Researcher: This site on bacterial thioredoxin combines an exposed tryptophan and several prolines with open backbone groups and charged side chains. A binder has to cover the greasy parts while replacing the water that it strips from the polar ones.

The target sequence is: MASEAVVEFTEENFEAEVMQADGPVLVDFWAPWCGPCRAIAPMIDQLASENSDKKVGKLNIDEAPGIAQKYGITGIPTLLVFKNGDVEHSFRGGNTTKAALQEALDASL

The starting design, a 69-residue minibinder, is: DDVRLFRELLEEALEYFRELGIPHAEENFENFREYLEENGEEPEDYRKFLRFIREAYPRYYERYLRRVR

Co-folded model of the target and the binder:
Amino acid sequence: MASEAVVEFTEENFEAEVMQADGPVLVDFWAPWCGPCRAIAPMIDQLASENSDKKVGKLNIDEAPGIAQKYGITGIPTLLVFKNGDVEHSFRGGNTTKAALQEALDASL
Amino acid sequence: DDVRLFRELLEEALEYFRELGIPHAEENFENFREYLEENGEEPEDYRKFLRFIREAYPRYYERYLRRVR
Repeated sequence: MASEAVVEFTEENFEAEVMQADGPVLVDFWAPWCGPCRAIAPMIDQLASENSDKKVGKLNIDEAPGIAQKYGITGIPTLLVFKNGDVEHSFRGGNTTKAALQEALDASL
Repeated sequence: DDVRLFRELLEEALEYFRELGIPHAEENFENFREYLEENGEEPEDYRKFLRFIREAYPRYYERYLRRVR
């Protein structure tokens, strides 16, 4: 089970939780069939716990395909940092590091 | 609904995307294939993955359908 600090983004809550958020939002696009997505999940949990002043969450593309299509997700894992409804940073692949994500969150304040 | 049909469609789609050099497409297919090896082949898993491919690569999906039909 994902950390309680990690928000679950869905088709239903994406606008309110991500687009209308007052600060940066990190969204981890993943799917159950994606081994590398599952491999980075502990890093995302840790990042969320360490950044309680920011919003960090996951979006299952099998359950929210419309959102994935809107942001042009063609490979996963993909991590997007949103600020004020715009994508500020984009990271692709399982080789993304906690340090890089932290820097992106800090820079988007 | 036939797993054999889905398997054939998946392999043909992969070859098609390889011919076109679509960025990251092979990684998606390899990840899914590994998932099937670990978890078994279920029709619903194929349907979800093929839906993702259709949404991610709509122009190429249209061309793919013509080649397999």

How do they fit together?

Modeller: All the structures and changes in binding here are predictions, not measurements. Binder helices 2 and 3 surround the target's W33 with N28, N31, F32, Y35, F49 and F52. The binder's N28 and Y57 hydrogen-bond to the backbone of target T74, and its E38 forms a salt bridge with target R38. This design is the running best until a mutant outranks it.

Researcher: What does N28Q, in helix 2, do?

Modeller: It ranks about level with the start. Glutamine still lies against target W33 and also reaches G75, while the backbone hydrogen bond moves from target T74 to I76. The longer amide seems to trade one partner for a comparable one, and N28 stays.

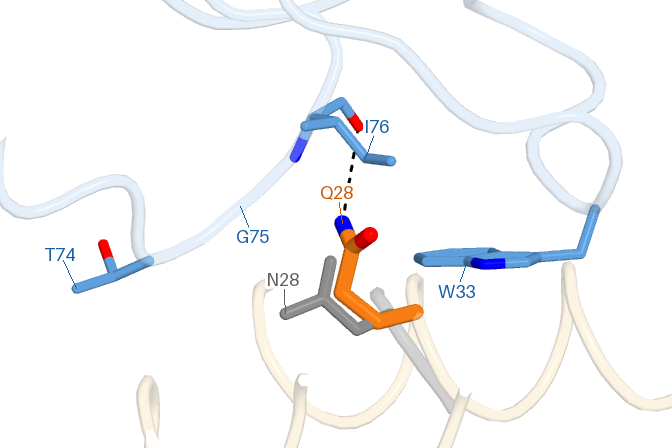
N28Q, with the old side chain in gray, the new one in orange and target W33, T74, G75 and I76 in blue. Dashes in these pictures mark polar contacts in a single prediction; the text counts only contacts that most of the models share.

Researcher: And F32I, a turn along that helix?

Modeller: That edit is expected to reduce affinity. F32 rests against target W33, whereas the mutant has no reliable placement on the target. I can only infer that a short, branched side chain is a poor substitute for a ring beside the tryptophan.

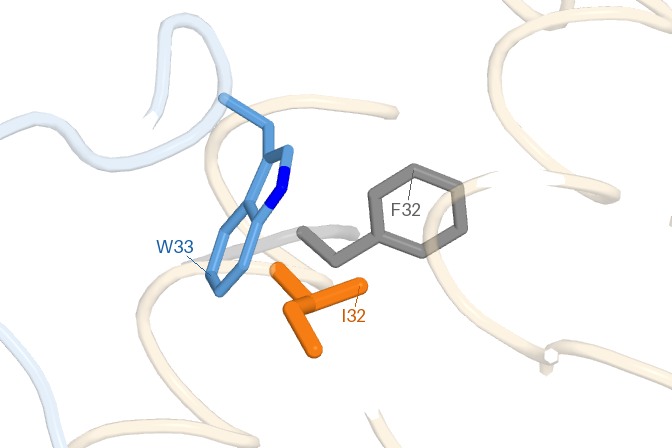
F32I beside target W33.

Researcher: How does Y35I fare?

Modeller: It gives a large predicted loss. Y35, also in helix 2, covers target P32 and W33, and aromatic faces generally pair well with both proline and tryptophan. Isoleucine may lack the breadth to do so, though its binding geometry is too uncertain to describe.

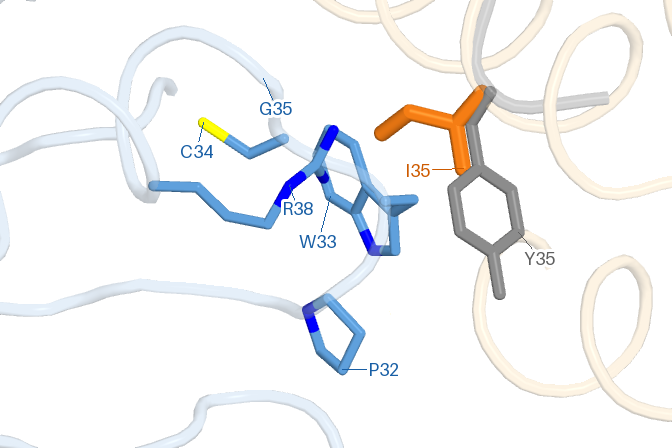
Y35I laid onto the earlier design's pose, with target P32, W33, C34, G35 and R38.

Researcher: What about N28H?

Modeller: This mutant ranks lower. Asparagine touches target W33 and bonds to the T74 backbone, but no dependable arrangement emerges for histidine. Since glutamine is tolerated, the trouble may be the rigid ring more than the added length.

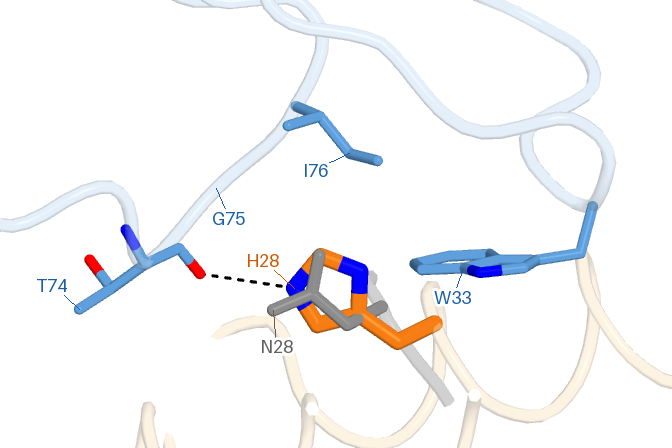
N28H with target W33, T74, G75 and I76.

Researcher: In helix 3, what comes of E55N?

Modeller: A predicted gain, which makes it the running best. E55 only grazes target P65 and Q69, while asparagine settles against Q69. Elsewhere, binder K48 gains a salt bridge with target E63, and binder R51 meets target P65. A shorter, uncharged side chain may let this helix seat more closely.

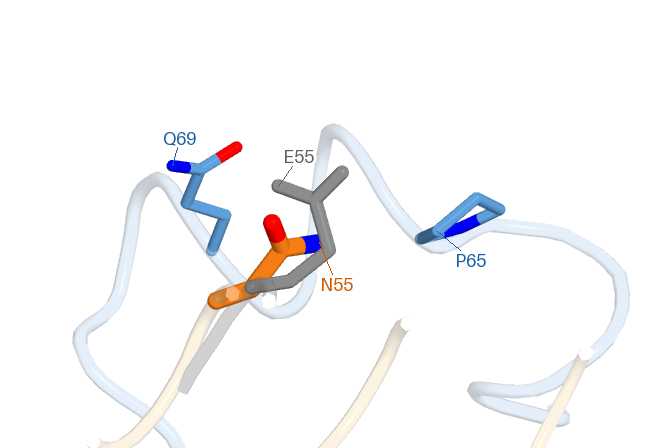
E55N with target P65 and Q69.

Researcher: What happens next door with A56N?

Modeller: It ranks far lower than the running best. The alanine's methyl group sits against target T74, and the mutant cannot be placed with confidence. There is probably too little room for a larger, polar group.

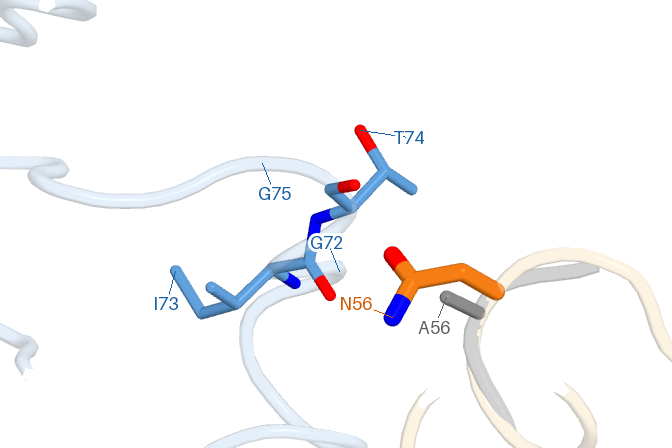
A56N laid onto the earlier design's pose, with target G72, I73, T74 and G75.

Researcher: Back in helix 2, how does H24E compare?

Modeller: It is expected to enhance affinity greatly. Histidine simply leans on target R92. Glutamate forms a salt bridge with that arginine, nestles against target T74 and G75, and hydrogen-bonds to T74 and the backbone of G75. A carboxylate can offset a positive charge while accepting hydrogen bonds, which plausibly explains the gain. The running best is now H24E/E55N.

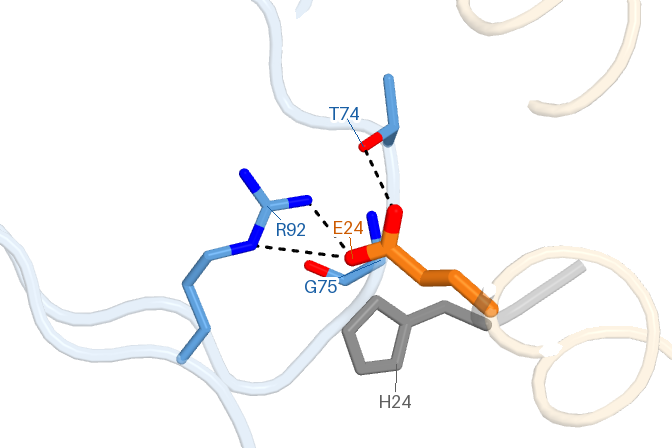
H24E with target T74, G75 and R92.

Researcher: What is the effect of N31F?

Modeller: Predicted affinity is essentially unchanged, so N31 stays. Phenylalanine keeps the asparagine's contacts with target W33 and P36 and adds C34. Meanwhile, binder N28 touches target G75 and switches its backbone bond from T74 to I76. The extra contact brings no evident benefit.

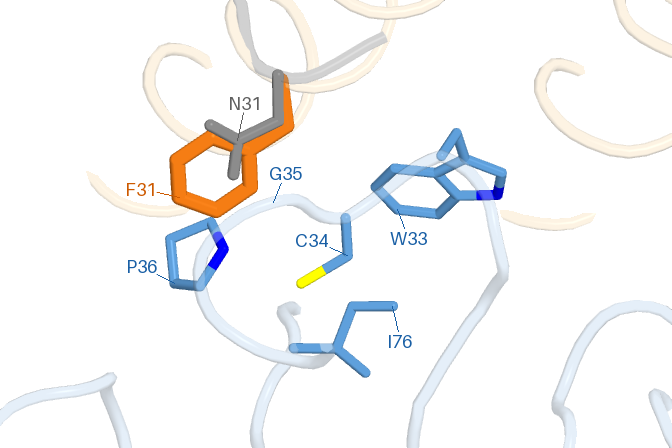
N31F with target W33, C34, G35, P36 and I76.

Researcher: Where does R51H, in helix 3, rank?

Modeller: Lower than the running best. Histidine preserves the contact with target P65 but gives up arginine's hydrogen bond to the backbone of target D62. It is probably too short to deliver a donor that far.

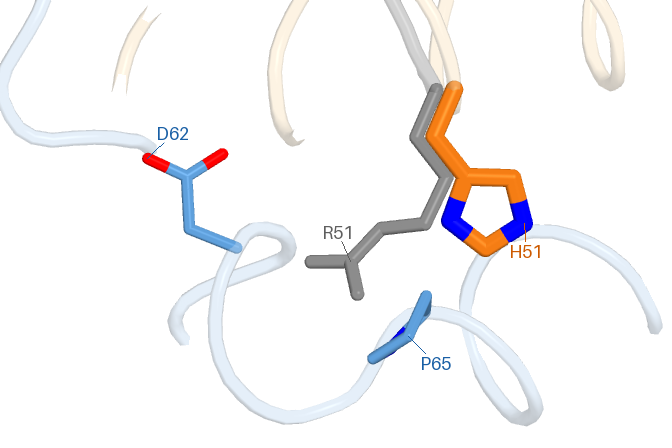
R51H with target D62 and P65.

Researcher: And N55F?

Modeller: The edit brings a predicted loss. Phenylalanine touches both target P65 and Q69, where asparagine touches only Q69, so the contacts alone don't explain it. Taken with the glutamate result, it suggests that this position prefers something small, neutral and polar.

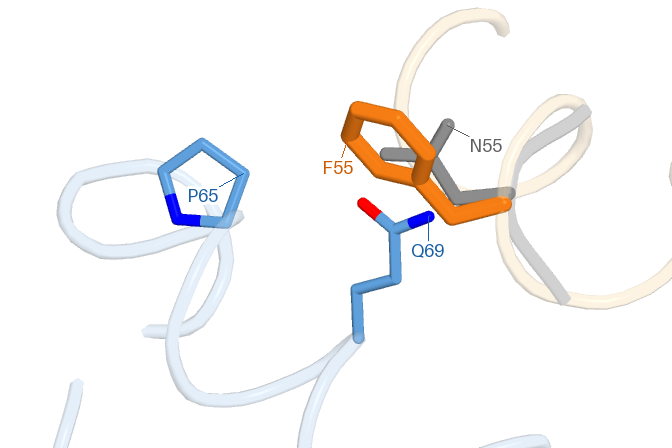
N55F with target P65 and Q69.

Researcher: What does Y57H do, in the loop after helix 3?

Modeller: It is expected to reduce affinity. Like tyrosine, histidine lies against target T74 and bonds to its backbone. However, binder F52 shifts from target T74 to G75, and binder N28 moves its hydrogen bond from target T74 to I76. That bond also moves in mutants that rank level, so the smaller ring or the F52 shift seems a likelier cause.

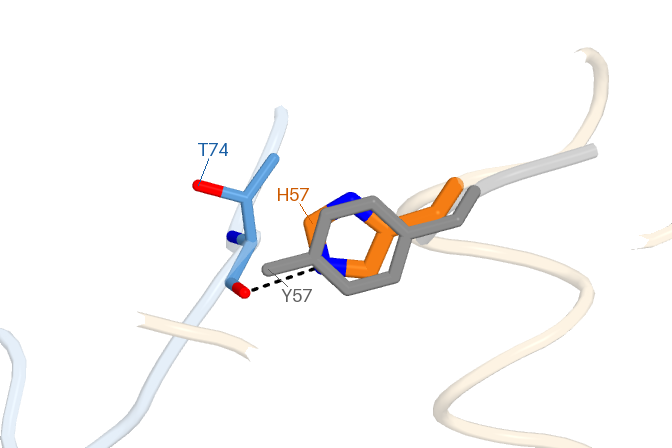
Y57H beside target T74.

Researcher: How does F32I behave in the current running best?

Modeller: Here the predicted loss is large. The ring that meets target W33 is removed, and again the complex is too uncertain to read. H24E/E55N evidently does not compensate for it.

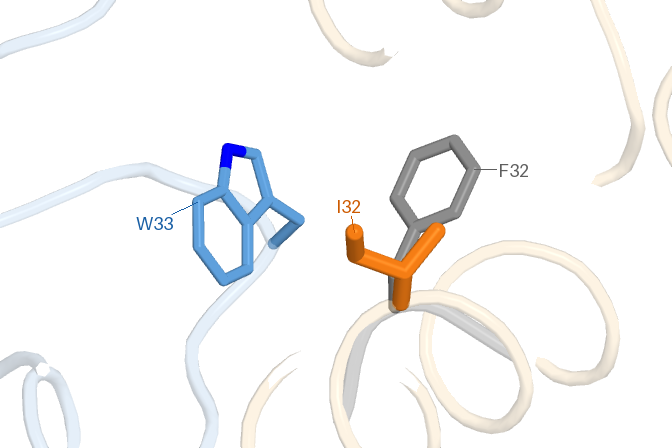
F32I beside target W33.

Researcher: What about Y57E?

Modeller: That mutant ranks far lower. Tyrosine's packing and backbone hydrogen bond at target T74 both disappear, and glutamate finds no lasting contact with the target. Histidine keeps those interactions and costs less, which suggests that a ring helps hold this loop against the threonine.

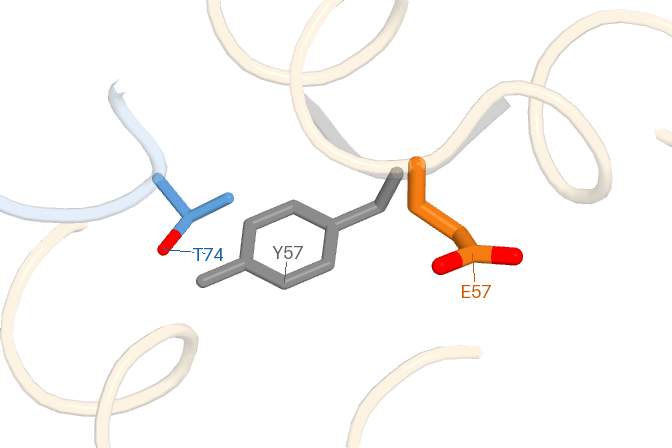
Y57E beside target T74.

Researcher: In helix 4, how does Y64F fare?

Modeller: It ranks higher and is carried forward, making the running best H24E/E55N/Y64F. Neither residue has a persistent contact with the target, so the interface offers no explanation. Removing the hydroxyl might suit the binder's own packing, but that is conjecture.

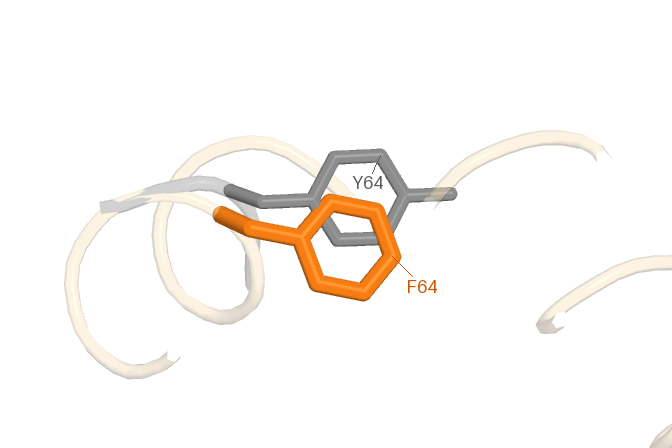
Y64F, with no target residue close enough to be drawn.

Researcher: What follows from F52I, in helix 3?

Modeller: Affinity is expected to fall sharply. In the running best, F52 spans target W33, I61, I73 and T74, linking the tryptophan to a largely nonpolar patch. The mutant yields no trustworthy bound structure. Isoleucine is hydrophobic too, so the ring's reach and flat shape probably matter.

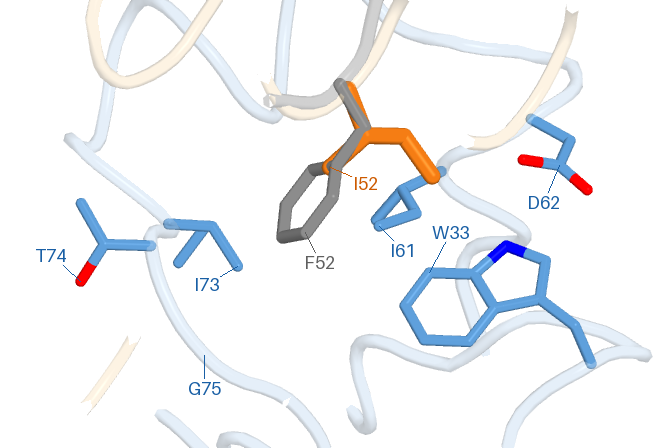
F52I with target W33, I61, D62, I73, T74 and G75.

Researcher: And Y35Q?

Modeller: It is a large predicted loss. Glutamine still touches target W33 but loses tyrosine's contact with P32, and binder F52 parts from target I73. With isoleucine also ranking far lower here, the position appears to need a broad aromatic face.

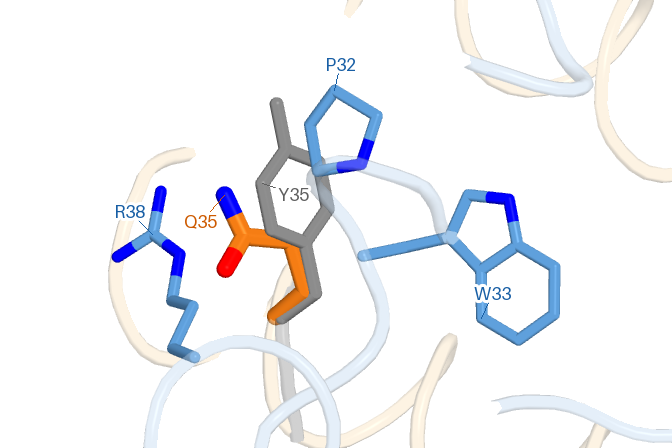
Y35Q with target P32, W33 and R38.

Researcher: What does N28Q do in the current running best?

Modeller: It leaves the ranking about where it is, so N28 remains. As before, glutamine keeps target W33, adds G75 and exchanges the backbone bond at T74 for one at I76. Either amide seems able to serve this stretch of backbone.

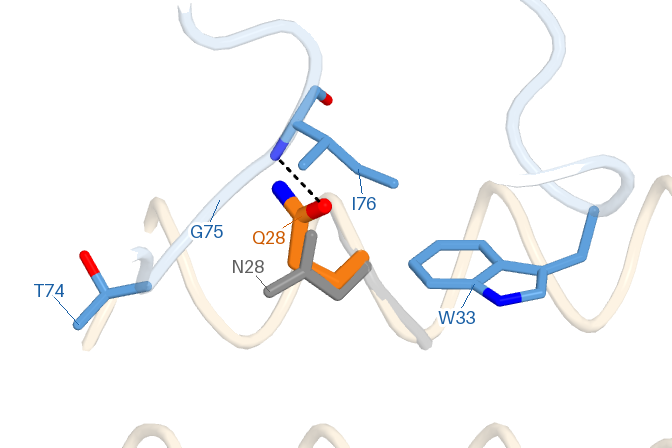
N28Q with target W33, T74, G75 and I76.

Researcher: Which design is best overall?

Modeller: H24E/E55N/Y64F, which ranks far higher than the start. Its complex is predicted with confidence, and its sequence is: DDVRLFRELLEEALEYFRELGIPEAEENFENFREYLEENGEEPEDYRKFLRFIRNAYPRYYERFLRRVR

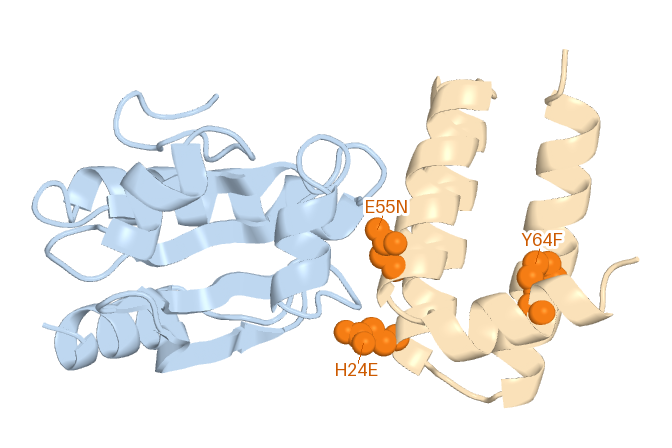
The whole final complex, with the target in pale blue, the binder in pale orange and the side chains of H24E/E55N/Y64F as orange spheres.

Researcher: So what does this target want from a binder?

Modeller: The predictions favor aromatic rings around target W33, supplied by binder F32, Y35 and F52. Along target T74 to I76, they favor hydrogen-bonding partners: an amide at binder position 28, tyrosine at 57, and glutamate at 24, which also pairs with target R92 and gives the largest predicted gain.

In helix 3, they prefer arginine at 51 to reach the backbone of target D62, asparagine at 55 beside target Q69, and a small alanine at 56 against target T74. Phenylalanine is preferred at 64, away from the interface, while position 31 accepts either asparagine or phenylalanine.

They argue against histidine at 24, 28, 51 or 57, and against glutamate or phenylalanine at 55. The steepest predicted losses come from putting asparagine at 56 or glutamate at 57, or from taking the ring away at 32, 35 or 52.